Interviewer: Our starting design is a nanobody against a DUF953 domain-containing protein from an unclassified Gemella.

The target sequence is: MMQTFEENIKNFLKIISDDAQNKLSTEEGAIVFVGRSSCPFCRKFAPKLKNVVDQLEKNVYFVDSENVFDNNLVSFREKYNIKTVPALLILKNNEVKVVMDSSLSEKEIENFILA

The nanobody sequence is: QVQLVESGGGLVQAGGSLRLSCAASGRTPSIYLVGWFRQAPGKERESVAAIGLISGTAHYADSVKGRFTISRDNSKNTVYLQMNSLKPEDTAVYYCAAADDDEYGGPPIFDYWGQGTQVTVSS

Predicted complex (target, then binder):
Amino acid sequence: MMQTFEENIKNFLKIISDDAQNKLSTEEGAIVFVGRSSCPFCRKFAPKLKNVVDQLEKNVYFVDSENVFDNNLVSFREKYNIKTVPALLILKNNEVKVVMDSSLSEKEIENFILA
Amino acid sequence: QVQLVESGGGLVQAGGSLRLSCAASGRTPSIYLVGWFRQAPGKERESVAAIGLISGTAHYADSVKGRFTISRDNSKNTVYLQMNSLKPEDTAVYYCAAADDDEYGGPPIFDYWGQGTQVTVSS
Repeated sequence: MMQTFEENIKNFLKIISDDAQNKLSTEEGAIVFVGRSSCPFCRKFAPKLKNVVDQLEKNVYFVDSENVFDNNLVSFREKYNIKTVPALLILKNNEVKVVMDSSLSEKEIENFILA
Repeated sequence: QVQLVESGGGLVQAGGSLRLSCAASGRTPSIYLVGWFRQAPGKERESVAAIGLISGTAHYADSVKGRFTISRDNSKNTVYLQMNSLKPEDTAVYYCAAADDDEYGGPPIFDYWGQGTQVTVSS
């Protein structure tokens, strides 16, 4: 069954970019998804991400790239070289890994999160 | 080329209500976000509210939460700002503006602006 972007991300924890930067600096294993519902690639990626993190019983932090009140979004994206959305980030072993590829399979998303 | 025209401004007593309209013509499919901004004399322009045209998701400044409601009617290419419980500090010229989606999904950049409509709230 196809669900809306909003339904797919409803269990993600919406945060602003400053909070996401803190999580990616301090919370080992923190997963951050950057996107917006207007982006067709984000609508393709979100259900796959949801399925993977539900299976793994992991939380996802969501940064909404259409939030005009997130004043540090540009700086946040520059810091982590986030050129496009959807973007998936994880803090692993004091290193932030980033992928920007809506065509990843659920297995490839799982591998990214667990590697 | 998108053109934005605001309407609905005027003079109202404190505690009153106004509904602003932002009518768009020439809209392209890539316009995804419409916002309301305001500028009082001698102050910098500030964001008031914004709505995603596809998502329907509304965003508000803290100063207007609970009093203002942004909404859209895509069939009329129009965005509305319902302003309730108005205060003298809401006095400003109100502008609507639109952000065009870029190929890269970058942050919102409001390139299209209306001419503004005056809202005056008397005590």

How does it sit?

Designer: All structures and binding effects here are computer predictions, not laboratory measurements. Numbering runs sequentially along each chain, without an antibody scheme.

The binder mostly covers target loops. Its CDR1 Tyr32 rests on the target's Arg36 and Ser38. In CDR2, Ile54 meets Ser38, Ser55 hydrogen-bonds to Glu66, and His59 lies against Asn67 and Phe69. Framework residues Ser47 and Ala61 also touch Phe69.

In CDR3, Asp101 forms a salt bridge with Arg36, Tyr104 leans on Thr84, and the backbones of Gly105 and Gly106 hydrogen-bond to Arg77 and Arg36, respectively. Pro108 and Phe110 cover Val68, with Pro108 also reaching Glu66.

Interviewer: That is our baseline until a variant beats it. Would the binder substitutions Leu33→Tyr/Asp101→Glu tighten or loosen the grip?

Designer: Loosen it, the prediction says. Leu33 in CDR1 only grazes the target's Glu66 and Val68, while Asp101 pairs with Arg36. The variant has no reliable placement on the target. Glutamate keeps the charge but is longer, and tyrosine adds bulk, so either could disturb the fit.

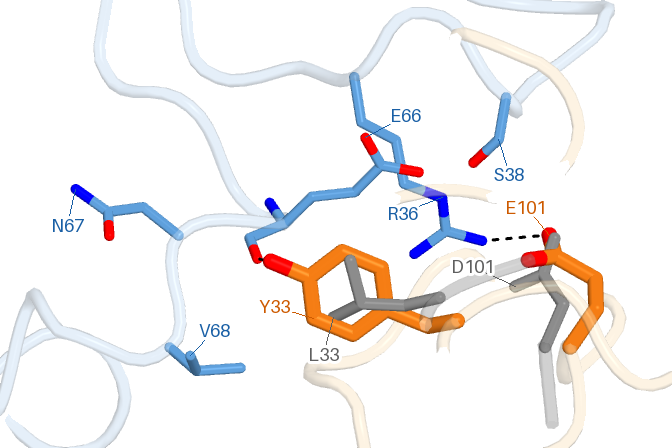
Leu33→Tyr/Asp101→Glu near the target's Arg36, Glu66 and Val68, with old side chains gray, new ones orange and target residues blue. The close-ups each come from a single predicted structure, whose polar contacts are dashed; some don't hold up in repeat predictions, and the text doesn't count them.

Interviewer: Briefly, how does Gly106→Gln/Pro108→Lys change binding?

Designer: It erodes predicted binding, and the docking becomes uncertain. Glycine can adopt backbone angles that other residues resist, which may support Gly106's bond to Arg36. Lysine also puts a flexible, charged chain where proline covers hydrophobic Val68. Their effects can't be separated here.

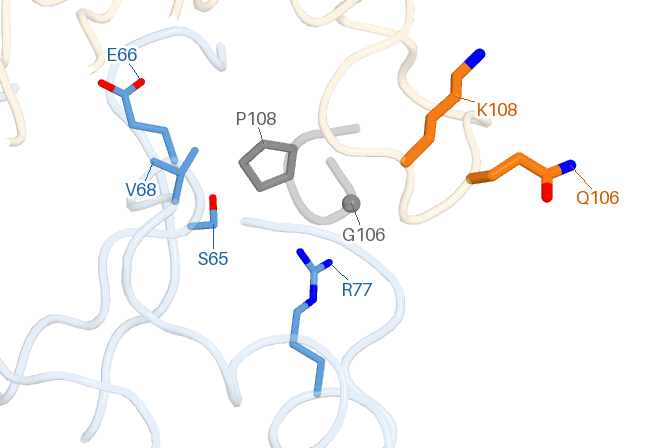
Gly106→Gln/Pro108→Lys laid onto the baseline pose, near the target's Glu66, Val68 and Arg77.

Interviewer: With Tyr104→Asp/Pro108→Val, should we expect the binder to improve?

Designer: Yes, improvement is expected, and this becomes the baseline. Asp104 only brushes the target's Phe41, Thr84 and Val85, while Val108 keeps a nonpolar contact with Val68. Leu33 now settles against Glu66. Asp101 loses its salt bridge, but in this design Asp102 pairs with Arg36, and Gly105 bonds backbone to backbone with Val85. CDR3 may be reseating, though neither substitution can take sole credit.

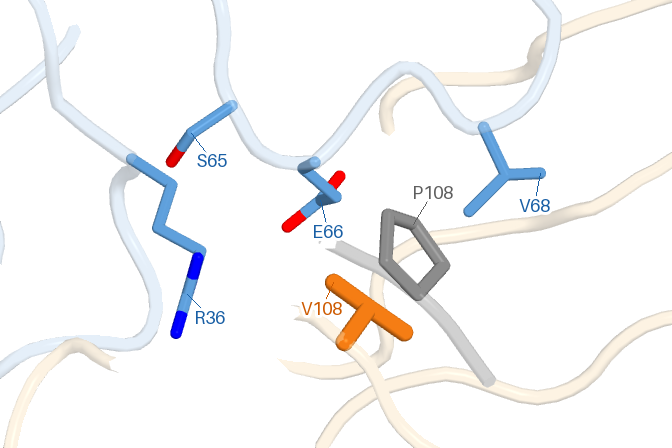
Pro108→Val beside the target's Ser65, Glu66 and Val68.

Interviewer: A colleague asks whether Ala50→Leu/Asp102→Glu/Gly105→Val binds better or worse than the baseline. Your opinion?

Designer: Far worse, by prediction, with no dependable binding position. Ala50 in CDR2 sits just off the target's Val68 and Phe69, Asp102 holds Arg36, and Gly105 bonds to Arg77 and Val85. All of them grow, so crowding is a plausible cause.

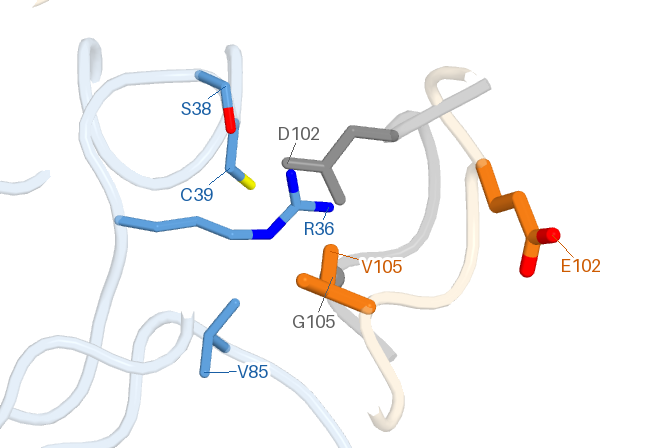
Asp102→Glu/Gly105→Val near the target's Arg36, Ser38 and Val85.

Interviewer: If the binder carried His59→Trp, would binding get stronger?

Designer: Yes, it is predicted to strengthen, so we carry Trp59 forward. Histidine hydrogen-bonds to the target's Glu66 and lies against Glu66, Asn67 and Phe69. Tryptophan gives up that bond but covers the same residues and extends to Asp64, on a strand. Its broader ring probably buries enough surface to outweigh both the lost bond and Leu33 easing off Glu66.

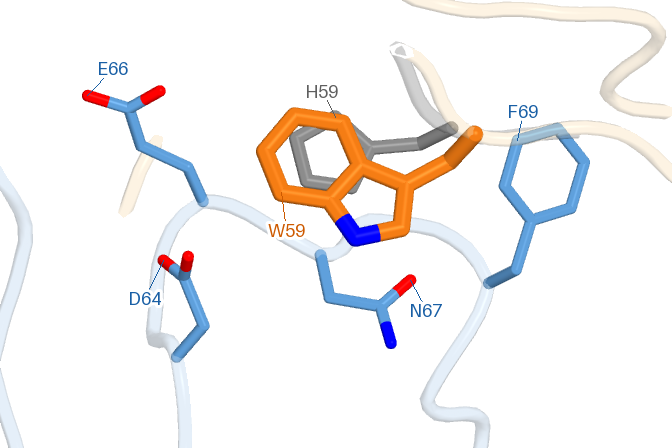
His59→Trp with the target's Asp64, Glu66, Asn67 and Phe69.

Interviewer: What happens if we go with Ala50→Tyr?

Designer: Predicted binding gets much weaker, and no convincing complex forms. As a lone substitution, this is informative: alanine's light touch on Val68 and Phe69 apparently doesn't mean there is room for an aromatic ring.

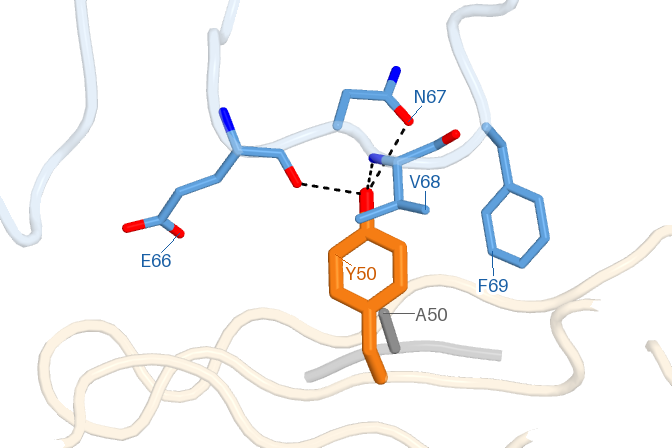
Ala50→Tyr near the target's Val68 and Phe69.

Interviewer: Would Asp104→Ser/Gly105→Gln/Val108→Leu tighten or loosen the grip?

Designer: Loosen it considerably, as modelled. Yet Ser104 gains a backbone bond to the target's Arg36, and Gln105 keeps glycine's bonds while adding contact with Phe41, Thr84 and Val85. Leu108 and Ala50 both press on Val68. These contacts don't explain the decline; a busier interface need not be a better one.

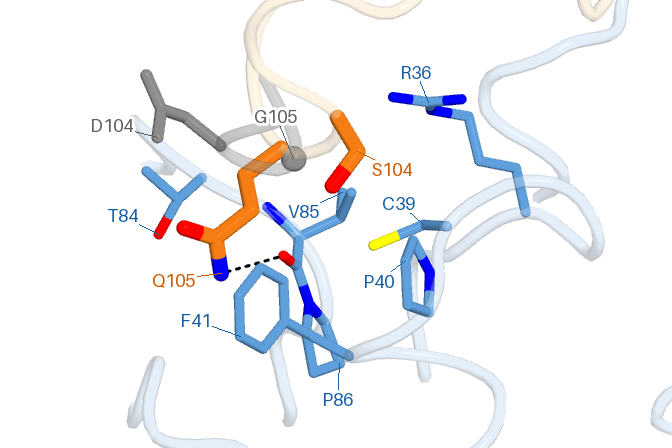
Asp104→Ser/Gly105→Gln among the target's Arg36, Phe41, Thr84 and Val85.

Interviewer: What does Asp102→Ile/Gly106→Ser/Phe110→Ala do to binding?

Designer: It sharply erodes predicted binding, leaving the placement unresolved. Isoleucine cannot replace Asp102's salt bridge to Arg36, serine may restrict the backbone at Gly106, and alanine removes the ring covering Val68. Any of these could matter.

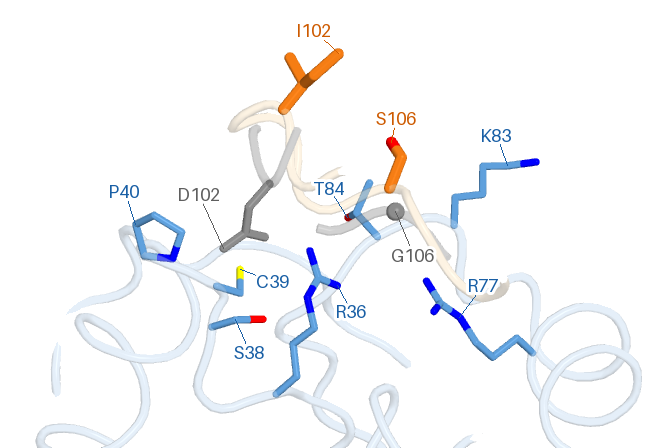
Asp102→Ile/Gly106→Ser near the target's Arg36, Ser38 and Arg77.

Interviewer: Should we expect improvement from Ile54→Leu/Gly105→Glu?

Designer: No, expect a decline. Position 54 trades the target's Ser38 for Arg43, on a helix. Glu105 lies against Phe41, Thr84 and Val85 and keeps the Arg77 bond, but loses the backbone pairing with Val85. Ala61 also leaves Phe69. A charge beside that largely nonpolar patch may be costly, though the leucine could contribute too.

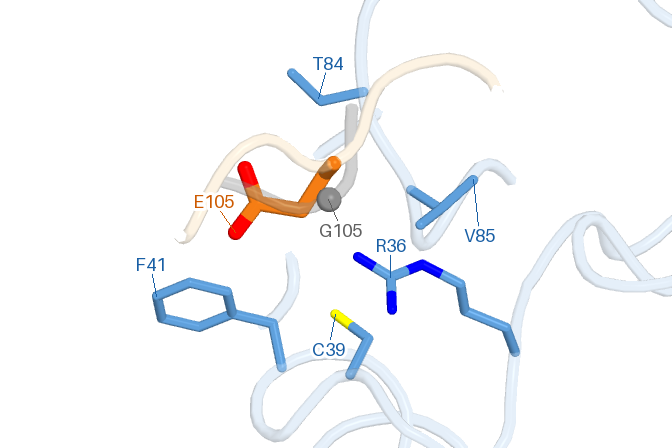
Gly105→Glu beside the target's Phe41, Thr84 and Val85.

Interviewer: My colleague wants your view on Trp59→His/Glu103→Pro/Asp104→Tyr. How does it compare with the baseline?

Designer: It is predicted to bind much more poorly. Histidine loses the reach to the target's Asp64, undoing the earlier gain. Pro103, like the glutamate, hardly meets the target, but may constrain CDR3. Tyr104 rests on Phe41 and bonds to Val85's backbone, and Asp102 adds a backbone bond to Arg36, evidently without compensating.

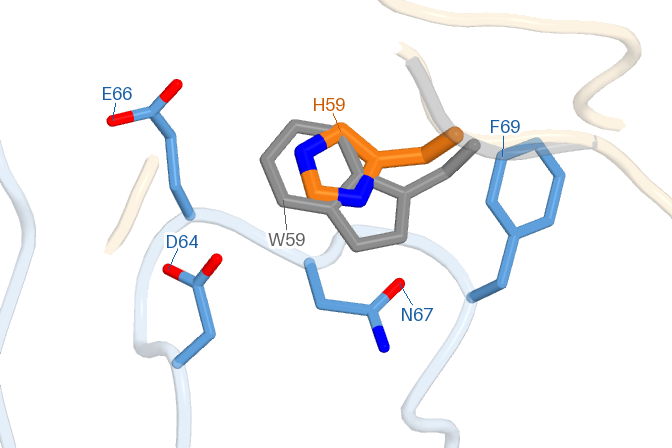
Trp59→His with the target's Asp64, Glu66, Asn67 and Phe69.

Interviewer: Would Tyr32→Asp/Ala50→Met/Trp59→Leu make binding stronger?

Designer: No, it should weaken greatly, and the model finds no trustworthy pose. The variant removes Tyr32's ring from Arg36, Ser38 and Glu66, and Trp59's ring from the patch around Phe69, while enlarging position 50. Aspartate might also repel the target's Glu66.

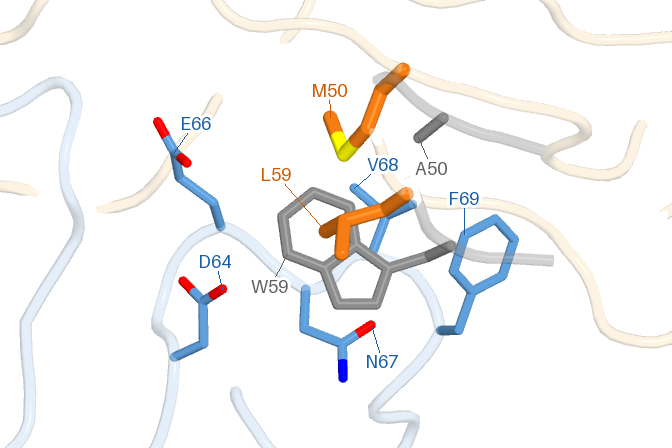
Ala50→Met/Trp59→Leu near the target's Asp64, Val68 and Phe69.

Interviewer: What happens with Ala50→Met/Asp102→Tyr?

Designer: Binding is computed to get weaker. Met50 does fit against the target's Val68 and Phe69, so a flexible side chain can be accommodated there. Tyr102, however, makes no lasting contact, whereas aspartate pairs with Arg36 and touches Ser38. That loss is a plausible cause, but methionine isn't tried alone.

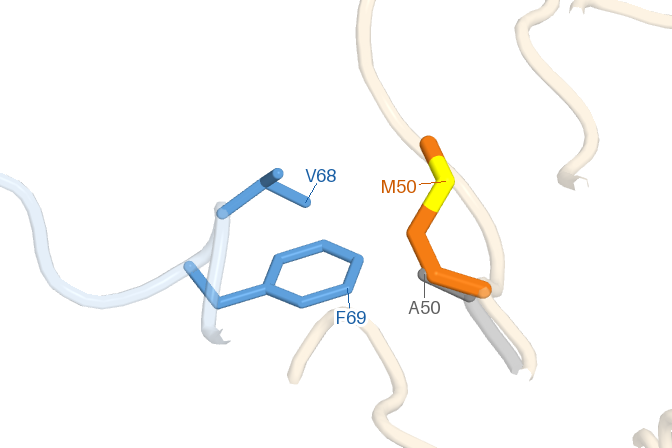
Ala50→Met against the target's Val68 and Phe69.

Interviewer: Tighter or looser with Tyr32→Lys/Leu33→Ile?

Designer: Looser, in the model. Lys32 keeps only Ser38 from tyrosine's contacts, perhaps because its positive charge is unwelcome near the target's Arg36. Ile33 gains contact with Glu66 and Val108 with Arg36, while Ala61 slips off Phe69.

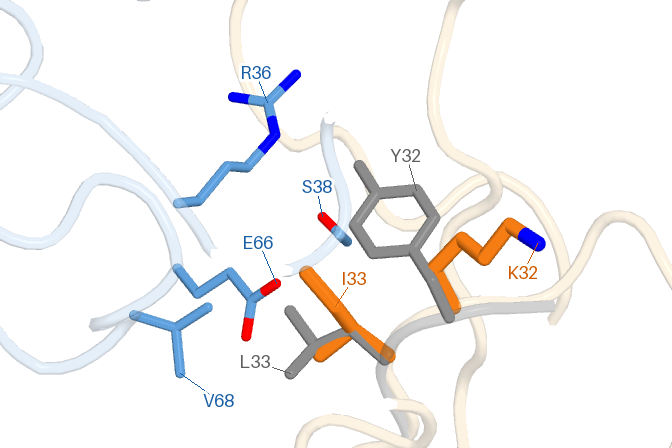
Tyr32→Lys/Leu33→Ile near the target's Arg36, Ser38 and Glu66.

Interviewer: How does Ser55→Thr/Phe110→Val change binding?

Designer: It reduces predicted binding. Thr55 firms up serine's faint contact with the target's helical Glu6, but Val110 no longer holds Val68. Valine is hydrophobic like phenylalanine, yet probably too short to span that gap.

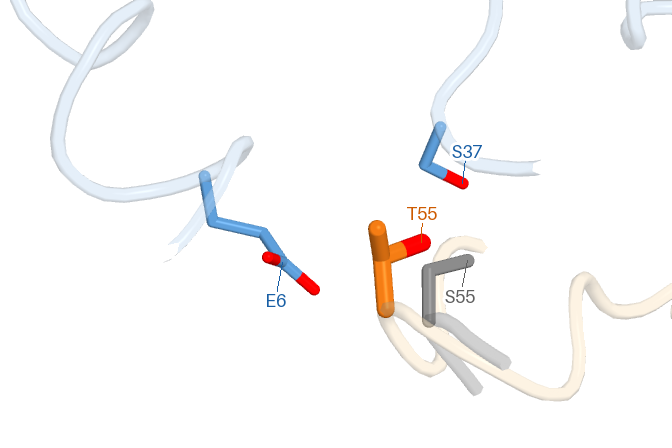
Ser55→Thr near the target's Glu6 and Ser37.

Interviewer: If we introduced Tyr32→Asn/Leu33→Phe/Gly106→Leu, should the binder improve?

Designer: No, expect a steep decline, with no settled pose. Position 32 loses its ring over Arg36 and Ser38, position 33 gains one near Glu66 and Val68, and the glycine bonding to Arg36 becomes bulky. Every variant replacing Gly106 loses a clear pose, though each carries other substitutions.

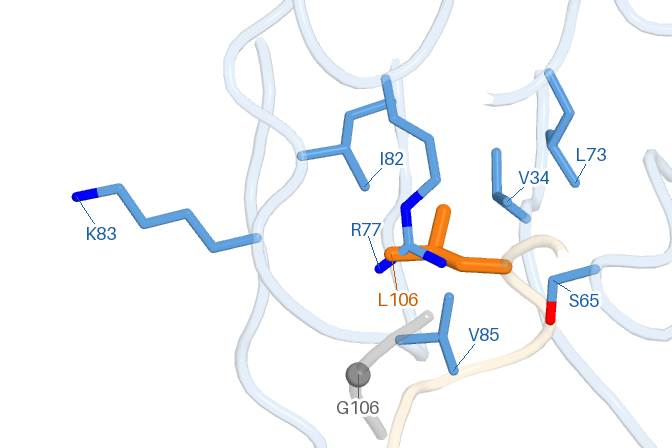
Gly106→Leu laid onto the baseline pose, near the target's Ser65, Arg77 and Val85.

Interviewer: Where would you tell my colleague that Tyr32→Gln/Leu33→Phe/Ser55→Gly stands against the baseline?

Designer: Far below it in predicted binding, again without a credible placement. Ser55 only skims the target's Glu6 and Ser37, and Gly106 is intact this time. That points toward CDR1, where glutamine may not replace tyrosine's flat surface and phenylalanine may crowd its neighbours.

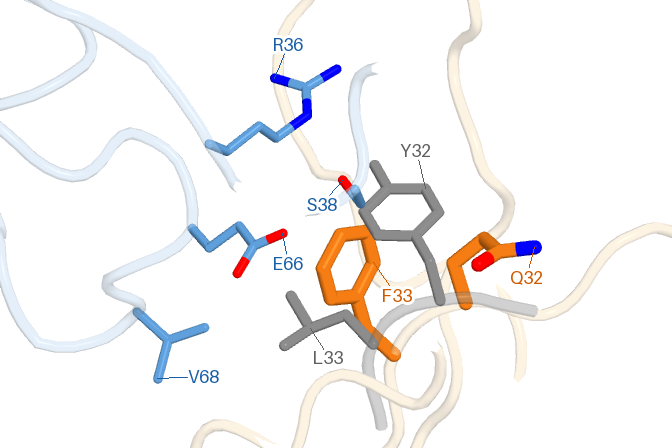
Tyr32→Gln/Leu33→Phe near the target's Arg36, Ser38, Glu66 and Val68.

Interviewer: If the binder carried Tyr32→His/Asp101→Asn/Phe110→Tyr, would binding get stronger?

Designer: Yes, stronger by prediction, making this the new baseline. His32 keeps a ring against the target's Arg36, Ser38 and Glu66 and adds hydrogen bonds to the latter two. Asp101 has no stable contact by this point, whereas Asn101 bonds to Arg36 and the backbone of Ser38; its amide can both donate and accept. Tyr110 still covers Val68.

Leu33 also nestles against Glu66 and Val68, and Asp102 gains a backbone bond to Arg36, although Ala61 leaves Phe69. The polar network probably helps, but the credit belongs to the substitutions as a set.

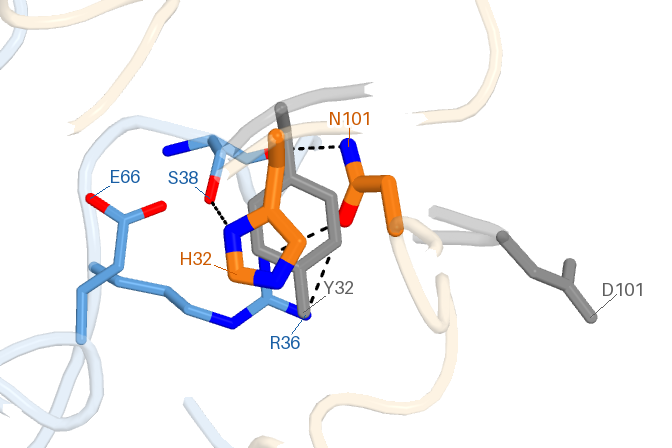
Tyr32→His/Asp101→Asn with the target's Arg36, Ser38 and Glu66.

Interviewer: What happens if we go with Leu33→Tyr on this baseline?

Designer: Modelled binding gets much weaker. Tyr33 hydrogen-bonds to the target's Ser38 and Glu66, but His32 loses its bonds to those same residues and its contact with Arg36. Leucine's contact with Val68 goes too. Gains at the binder's Phe37, Ala61 and Asn101 don't make up for it. Tyrosine seems to compete with its neighbour for partners.

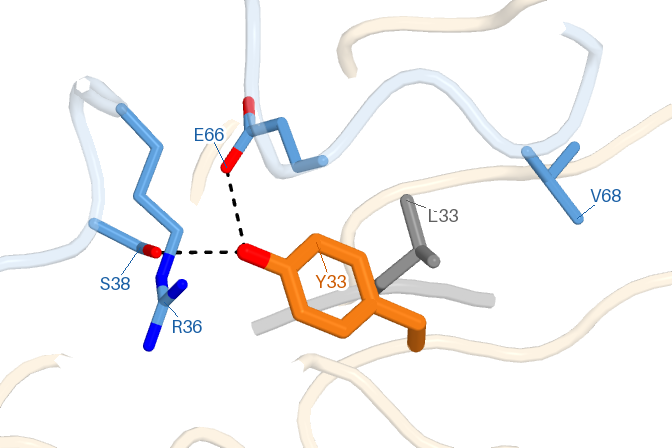
Leu33→Tyr near the target's Arg36, Ser38, Glu66 and Val68.

Interviewer: Which design comes out best overall?

Designer: The one with Tyr32→His/His59→Trp/Asp101→Asn/Tyr104→Asp/Pro108→Val/Phe110→Tyr. It is predicted to bind far better than the start, with a confidently modelled interface.

Its sequence is: QVQLVESGGGLVQAGGSLRLSCAASGRTPSIHLVGWFRQAPGKERESVAAIGLISGTAWYADSVKGRFTISRDNSKNTVYLQMNSLKPEDTAVYYCAAADNDEDGGPVIYDYWGQGTQVTVSS

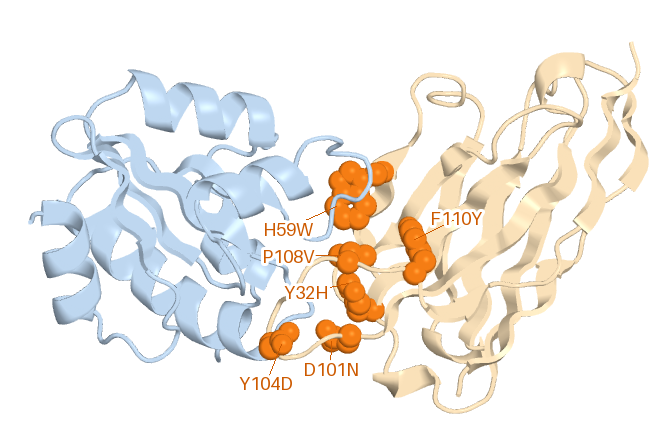
The final complex, with the target pale blue, the binder pale orange and side chains that differ from the start as orange spheres.

Interviewer: So what does this target want from a binder?

Designer: Around the target's Arg36, Ser38 and Glu66, the predictions favor compact hydrogen-bonding groups: a histidine ring at binder position 32 and asparagine at 101, with Asp102 retained. Along the target's Asp64 to Phe69, they favor a broad tryptophan at 59, the only gain isolated to one substitution. Val68 suits nonpolar cover from Leu33, Val108 and an aromatic ring at 110.

They also favor keeping Gly105, whose backbone bonds to Arg77 and Val85, and Gly106, although neither is changed alone. The clearest things to avoid are tyrosines at 33 and 50. Removing the ring at 32 or 110 also looks unfavorable, as does adding contacts that displace a neighbour's hydrogen bonds.